Side-chain swaps in a minibinder against a restriction-modification specificity protein

The target was a bacterial protein containing a type I restriction-modification DNA specificity domain. The site comprised a strand near its N-terminus, a neighbouring helical surface and the surrounding loops. The binder had 64 residues, forming three helices and a short terminal strand. All structures and binding outcomes described here were computed, not measured.

Target sequence: MATPKLRFKEFEGSWLTSKIGEVFEVTSGATPLRSNKEFFKNANIPWVKTTDLNNAVITHTEEQISKIALESTSVKMLPKDTVFVAMYGGFNQIGRTGLLLNEAACNQALSAIYPNENISSFFLLSYLNHNVKEWKTFAASSRKDPNITKKDVLSFPFNYPTLKEQTKIAIVNPE

Starting binder sequence: MIEELEKLTEDEFGPFFPIYLYYLYKKDGGKLDLSEEFIDKNKKKLLKSFFEFVDENKEYFKII

Predicted starting complex, target first:
């Protein structure tokens, strides 16, 4: 949806129309080889999986990976303010989101959307949650595959206002 | 304003509804279930709560 009808009174003008891949850098996670116990031994790096996604700020991960896993595999450390989107991992998992408050890694089922200085990551989180049903219609109806792909994430519609408006929307507290 | 809000589609709210749900989630100490399944099952009740919140704060909002 380009410009919503419900807005704060002080803002005018149309929202910009774009796609996630035009605004953000996006990467996929990875799973270190589980048979190599060094990747999971003495592990203190949070490793986000689909089941850790809560459509909010991520507060806990079930698993961690070691520094050796980070250094020796294709796993990437992702910065705070990264937003995750689940691409597969179960019947009701597709389109779940999570927002990082601290750096972490993630598995291959997630797309990681890097922060952009012109976009509030909480606005992005909220936008994706608002449009969660679009994932299932947008990707599944155009393909035989029940999951979404990184290409689907990159082409997902993203409509947004000025950063000032985003920030106000993201911190709606009339008190 | 509630009558006007009831005429809008969810797309027309923009992201205010999920942000309102996150606000409730925060006030509830993180207990509110933000899953799509829970929200869909409880949609009418949650939308009513949202419309009341917007109406109580209507001096800050417009509908175009």
């Amino acid at each position: 949806m380009a410009t919503p009808k419900l807005r704060f009174k002080e803002f005018e003008g149309s929202w910009l129309t774009s796609k996630i891949g035009e605004v953000f850098e996006v990467t996929s996670g990875a799973t270190p080889l589980r048979s190599n116990k060094e990747f999971f031994k003495n592990a203190n790096i949070p490793w986000v999986k689909t089941t850790d996604l809560n459509n909010a700020v991520i507060t806990h991960t079930e698993e961690q990976i070691s520094k050796i896993a980070l250094e020796s595999t294709s796993v990437k450390m992702l910065p705070k303010d990264t937003v995750f989107v689940a691409m597969y991992g179960g019947f009701n998992q597709i389109g779940r989101t999570g927002l990082l408050l601290n750096e972490a890694a993630c598995n291959q089922a997630l797309s990681a959307i890097y922060p952009n200085e012109n976009i509030s990551s909480f606005f992005l989180l909220s936008y994706l949650n608002h449009n969660v049903k679009e994932w299932k219609t947008f990707a599944a109806s155009s393909r035989k595959d029940p999951n979404i792909t990184k290409k689907d994430v990159l082409s997902f519609p993203f409509n947004y206002p000025t950063l000032k408006e985003q920030t106000k929307i993201a911190i709606v507290n009339p008190e | 304003m509630i009558e006007e809000l009831e005429k809008l589609t969810e797309d027309e709210f923009g992201p205010f509804f999920p942000i309102y749900l996150y606000y409730l989630y925060k006030k509830d100490g993180g207990k509110l279930d933000l899953s799509e399944e829970f929200i869909d099952k409880n949609k009418k009740k949650l939308l009513k709560s949202f419309f009341e919140f917007v109406d109580e704060n209507k001096e800050y909002f417009k509908i175009i």

Each variant was made from the running best, initially the starting binder, and compared with it. Swapped positions belong to the binder, and the residues they contact belong to the target.

1. The swaps E37Y and K58P were predicted to diminish binding sharply. Binder Glu37 had only grazed target Asn92, as had Lys58 with target Lys9. The variant could not be placed reliably, so contacts offered no explanation, although proline may have disrupted the third helix.

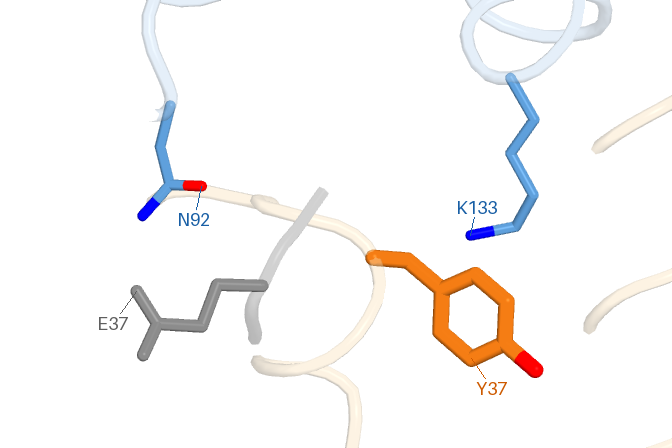
E37Y, overlaid on the earlier pose near target Asn92 and Lys133, with the old side chain gray, the new one orange and target residues blue. Dashes in these pictures mark polar contacts in a single prediction; the discussion ignores those that don't recur across predictions.

2. With E12Y and P18W, predicted affinity decreased steeply. Binder Tyr12 kept its backbone hydrogen bonds to target Lys5 and Leu6 but lost glutamate's salt bridge to Lys5. Trp18 extended beyond target His130 to Ser126 and Asn129, while other contacts with the target's N-terminal segment disappeared. The added bulk may have unsettled the fit.

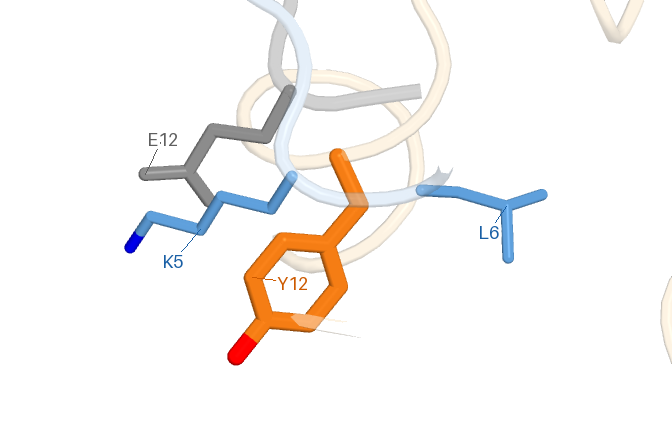
E12Y beside target Lys5 and Leu6.

3. The variant carrying E12V and Y25F was expected to be a much weaker binder. Binder Glu12 had engaged target Lys5 and Leu6, and Tyr25 had rested against target Ala56. No dependable binding geometry emerged, leaving the cause unresolved.

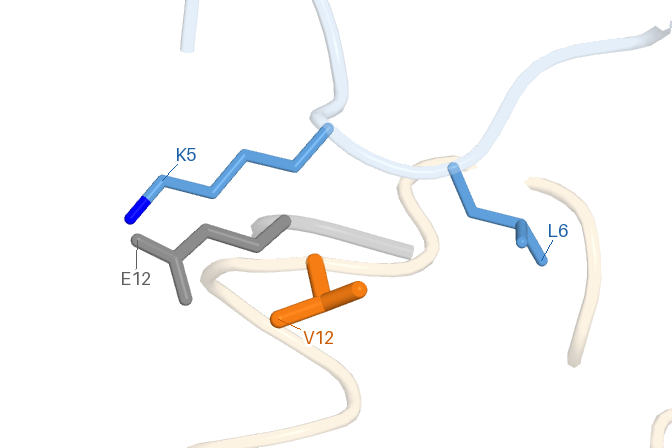
E12V near target Lys5 and Leu6.

4. Together, P18Y and F61Y were predicted to improve binding. Where proline had touched target His130, binder Tyr18 lay against Ser126 and Asn129 and hydrogen-bonded to Asn129 and the Asn55 backbone. Tyr61 retained phenylalanine's contacts with target Leu6 and Phe8. A ring with a polar tip plausibly suited the polar patch facing position 18, though neither swap was tested alone. This variant became the running best.

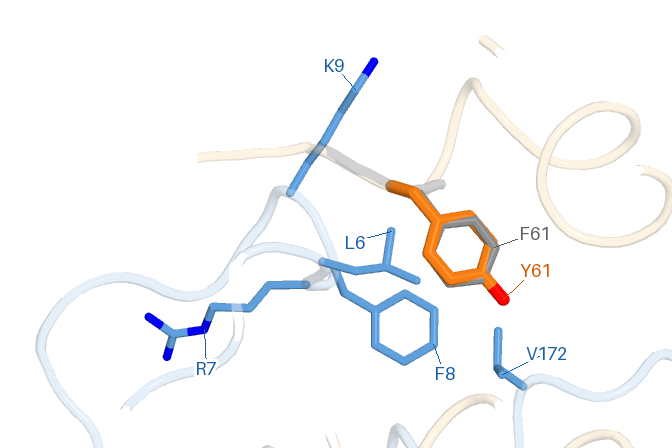
F61Y among target Leu6, Arg7, Phe8, Lys9 and Val172.

5. Predicted affinity decreased with E10L and Y22M. Binder Leu10 kept a backbone hydrogen bond to target His130 and added packing there, while Met22 met target Ala56 and Phe122 as tyrosine had. These contacts did not explain the decline.

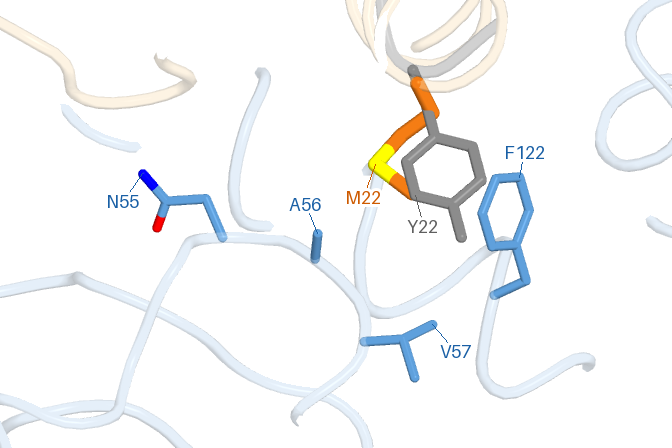
Y22M near target Ala56, Val57 and Phe122.

6. Y18L with Y23F was predicted to impair binding. Binder Leu18 touched target Asn129 and His130 but gave up tyrosine's hydrogen bonds and its contact with Ser126. Phe23 reached target Val172, whereas Tyr23 had lacked a steady partner. Leucine may have covered the helical surface less well than a flat ring.

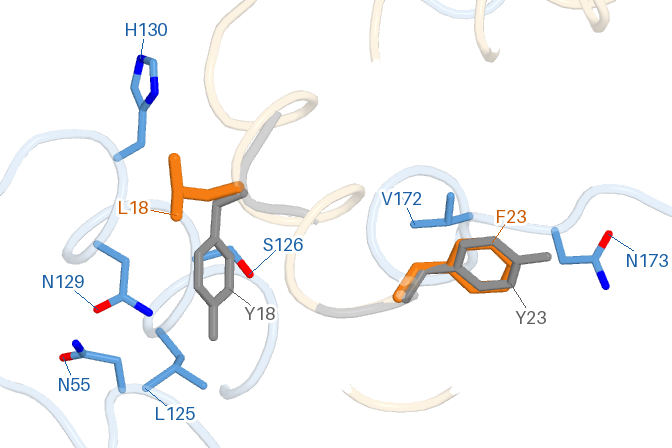
Y18L and Y23F with target Asn55, Ser126, Asn129, His130 and Val172.

7. Combining Y61N and I64M produced a large decrease in predicted affinity. Binder Asn61 paired with the backbone of target Arg7 and touched Lys9, abandoning the ring's contacts with Leu6 and Phe8. Met64 lost isoleucine's backbone pairing with target Lys5. The terminal strand appeared to have slipped, perhaps for want of its aromatic anchor.

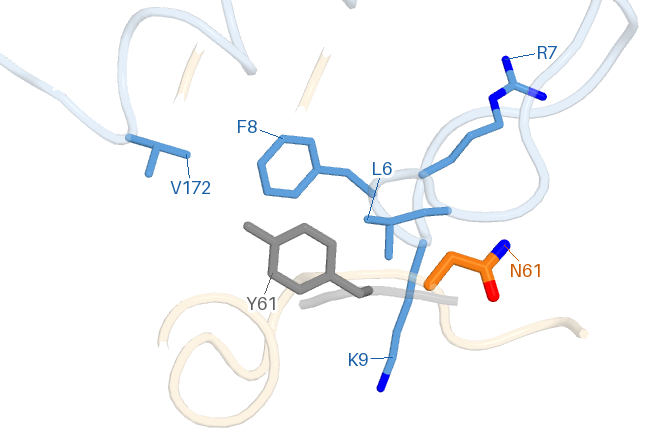
Y61N facing target Leu6, Arg7, Phe8 and Lys9.

8. I19T and K62Q left predicted binding essentially unchanged. Binder Thr19 lost contact with target Phe122 and Ser126 but stayed against Ile169 and hydrogen-bonded to its backbone. Gln62 preserved the pairing with target Arg7, exchanging a salt bridge to target Glu12 for a hydrogen bond to the Phe8 backbone. The variant was not retained.

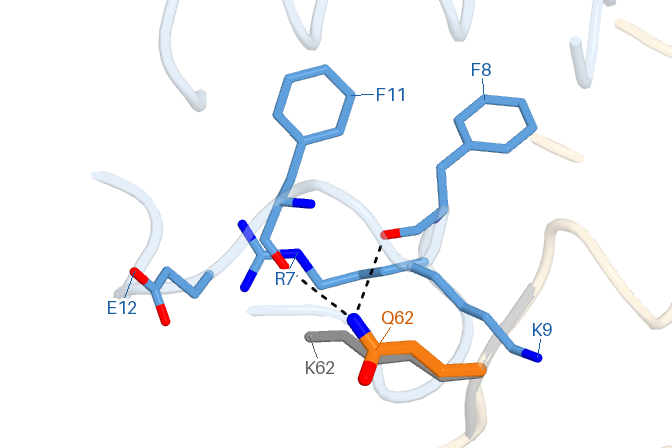
K62Q beside target Arg7, Phe8, Lys9, Phe11 and Glu12.

9. A far weaker binder was expected from Y23R and L34S. Binder Arg23 gained contact with target Val172, and Ser34 kept its backbone bond to target Asn55 while adding a hydrogen bond to Asn54. Elsewhere, binder Glu36 lost its salt bridge to target Lys136. These modest changes hardly explained the drop, which might instead have reflected poorer packing within the binder.

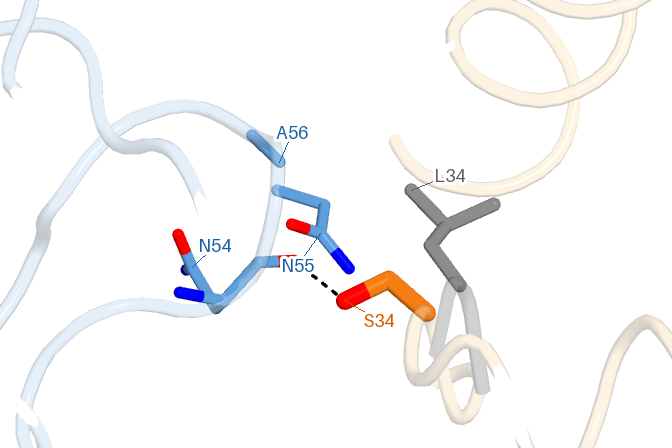
L34S next to target Asn54, Asn55 and Ala56.

10. The pair P15V and I19A was predicted to boost binding. Binder Val15 retained proline's contacts with target Phe123 and Ser126 and reached Tyr127 and Ile169, though no longer Trp15. Ala19 relinquished target Phe122 and Ser126, keeping only Ile169. Binder Phe13 and Phe50 now met target Leu6. A branched side chain beside a small one may have seated the second helix better on this largely hydrophobic surface. Both swaps entered the running best.

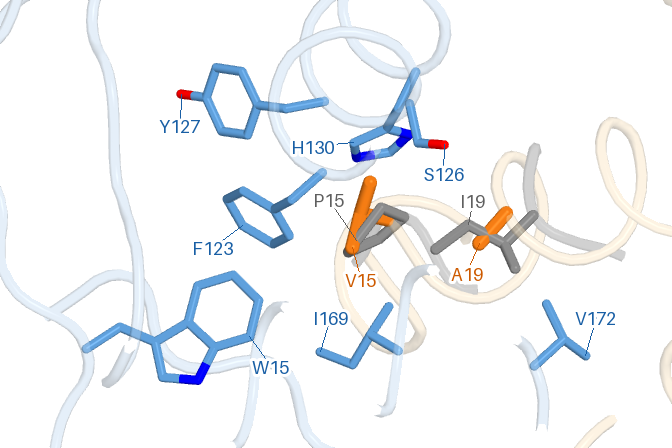
P15V and I19A near target Trp15, Phe123, Ser126, Tyr127 and Ile169.

11. Predicted affinity increased with F16Y and Y22L. Binder Tyr16 remained against target Arg7, Phe8 and Ile169, traded Leu6 for Pro4, and hydrogen-bonded to Glu165 and the Phe8 backbone. Leu22 kept target Ala56 but moved from Val57 and Phe122 to Leu125 and Ser126. The added hydroxyl and the compact aliphatic side chain could each have helped, and both were carried forward.

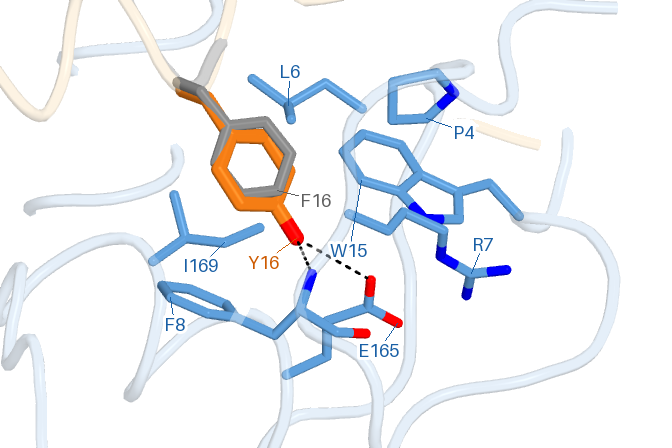
F16Y among target Pro4, Arg7, Phe8, Glu165 and Ile169.

12. E36Y plus I63W was predicted to diminish binding. Binder Tyr36 stayed against target Val132 and gained Asn55, Gly95, Arg96 and Asn129, but forfeited the salt bridges to Lys133 and Lys136. Binder Asp40 also lost its bridge to target Lys133. Trp63 leaned on target Leu6, which isoleucine had only brushed. The broader contact apparently did not offset the lost charge pairing or the added bulk.

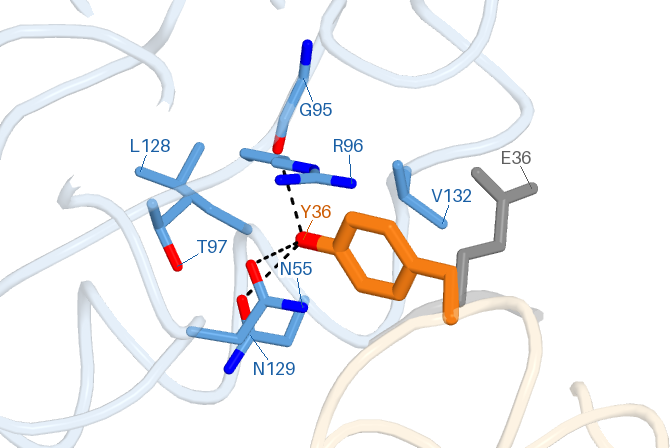
E36Y near target Asn55, Gly95, Arg96, Asn129 and Val132.

13. With L22V and Y60W, predicted affinity held about level. Binder Val22 touched target Phe122 instead of Ala56, Leu125 and Ser126. Trp60 kept the backbone pairing with target Lys9 and the contact with Pro174, exchanging Glu175 for Phe8. The packing seemed rearranged without net benefit, and the running best stood.

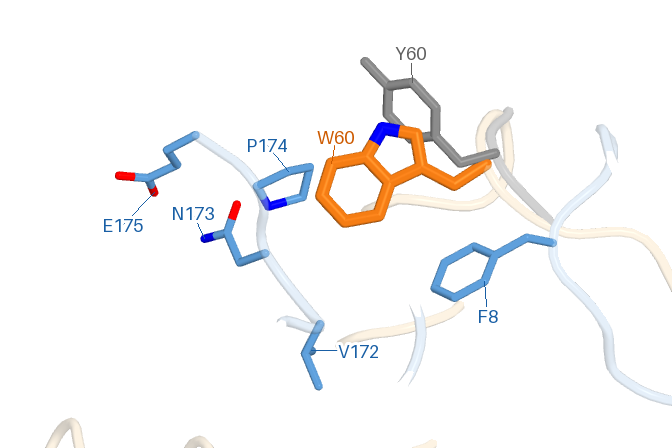
Y60W beside target Phe8, Pro174 and Glu175.

14. K26R and I64Q were predicted to have little effect on binding and were not kept. Binder Arg26 replaced lysine's contact with target Phe122 by a hydrogen bond to the Ala170 backbone. Gln64 maintained the pairing with target Lys5 and added contacts with Pro4 and Arg7, suggesting that this terminal position could accept a polar side chain.

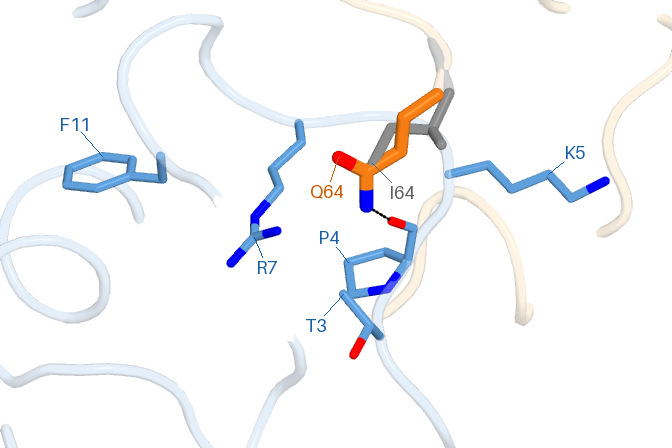
I64Q with target Pro4, Lys5 and Arg7.

15. The variant with E12D and E59T was expected to bind about as well as the running best, which remained in place. Binder Asp12 preserved the backbone bonds to target Lys5 and Leu6 without the salt bridge, and Thr59 still bonded through its backbone to target Lys9. That bridge thus seemed dispensable, and its loss alone was unlikely to explain the earlier declines involving position 12.

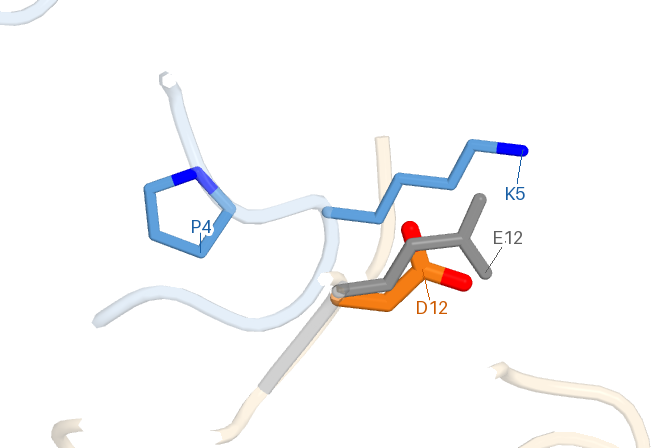
E12D next to target Pro4 and Lys5.

16. Predicted binding scarcely moved with E36Q and K62N, and neither was adopted. Binder Gln36 kept target Val132 but lost both salt bridges. Asn62 retained the pairing with target Arg7 and the contact with Lys9, while releasing Phe8 and Phe11. Losing the charge at position 36 therefore seemed insufficient to explain variant 12.

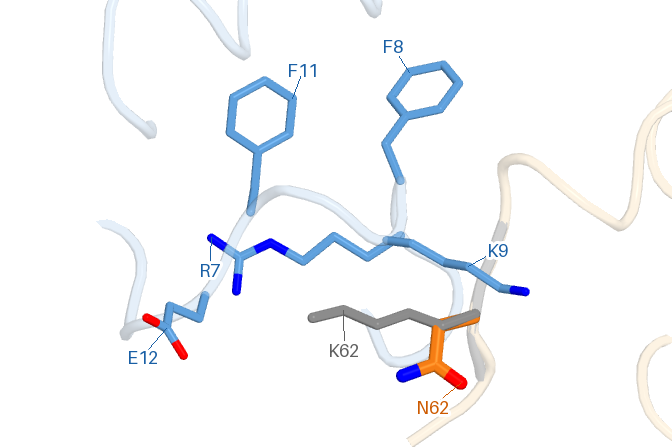
K62N near target Arg7, Phe8, Lys9 and Phe11.

17. A19I together with K62Q was predicted to impair binding. Binder Ile19 reached beyond target Ile169 to Ser126 and Ala170, but Val15, Tyr16 and Lys26 lost their respective contacts with target Trp15, Glu165 and Phe122. Gln62 kept lysine's backbone pairing with target Arg7. Since K62Q had appeared in a neutral variant, crowding by isoleucine was the likelier cause.

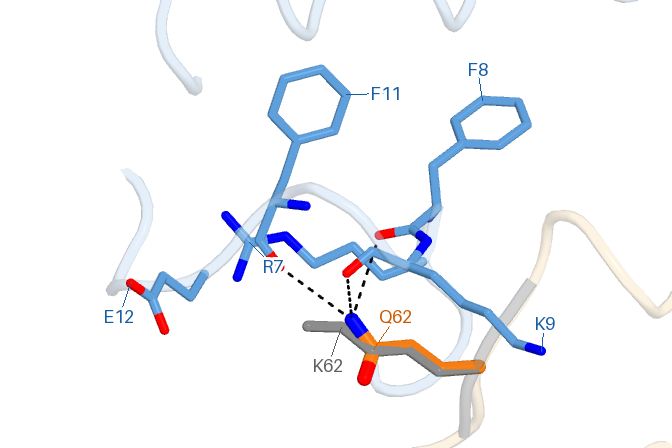
K62Q alongside target Arg7, Phe8, Lys9 and Phe11.

18. Y16L and Y18F gave a comparable predicted affinity, leaving the running best unchanged. Binder Leu16 lost tyrosine's hydrogen bonds but nestled against target Leu6, Phe8 and Ile169. Phe18 matched the contacts of Tyr18, which by then lacked its hydrogen bonds, with target Ser126, Asn129 and His130. Packing appeared to matter more than either hydroxyl.

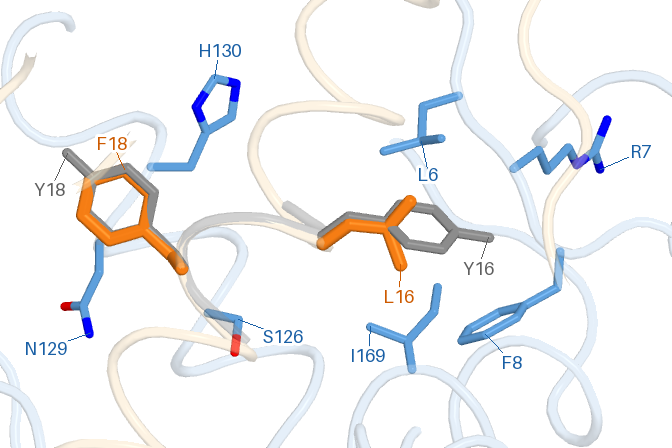
Y16L and Y18F with target Leu6, Phe8, Ser126, Asn129, His130 and Ile169.

19. The swaps L34M and F50V were expected to yield a weaker binder. Binder Met34 kept the backbone bond to target Asn55, but Val50 no longer reached target Leu6 as phenylalanine had. Binder Leu5 and Glu12 also lost contacts with that leucine, suggesting that the hydrophobic cluster around it had loosened.

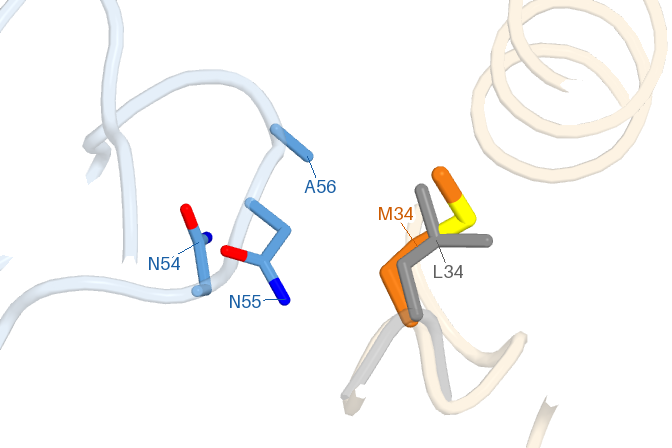
L34M beside target Asn54, Asn55 and Ala56.

The best design overall was variant 11, carrying P15V, F16Y, P18Y, I19A, Y22L and F61Y. Its interface was modelled with confidence, and it was predicted to bind far more strongly than the starting binder.

Final binder sequence: MIEELEKLTEDEFGVYFYAYLLYLYKKDGGKLDLSEEFIDKNKKKLLKSFFEFVDENKEYYKII

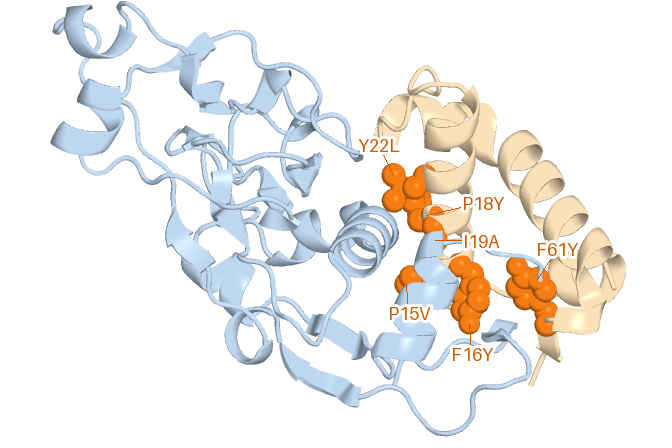
The final complex, with the target pale blue, the binder pale orange and side chains differing from the start as orange spheres.

Because swaps came in pairs, individual preferences remained inferences. The predictions favored a binder whose residues 60 to 64 paired backbones with target Lys5, Arg7 and Lys9, with an aromatic ring at 61 and phenylalanine at 50 helping to cover target Leu6. On the second helix they favored valine at 15 against target Phe123 and Tyr127, a sizeable hydrophobic side chain at 16 against Phe8 and Ile169, tyrosine or phenylalanine at 18 over Ser126 and Asn129, a small residue at 19, and leucine or valine at 22. Binder positions 12, 36 and 62 tolerated similar polar residues, and individual salt bridges seemed secondary. The predictions argued against proline at 58, tyrosine or valine at 12, isoleucine at 19 beside Val15, added bulk at 36 and 63, loss of the rings at 50 or 61, and replacing Tyr23 and Leu34 together with polar residues.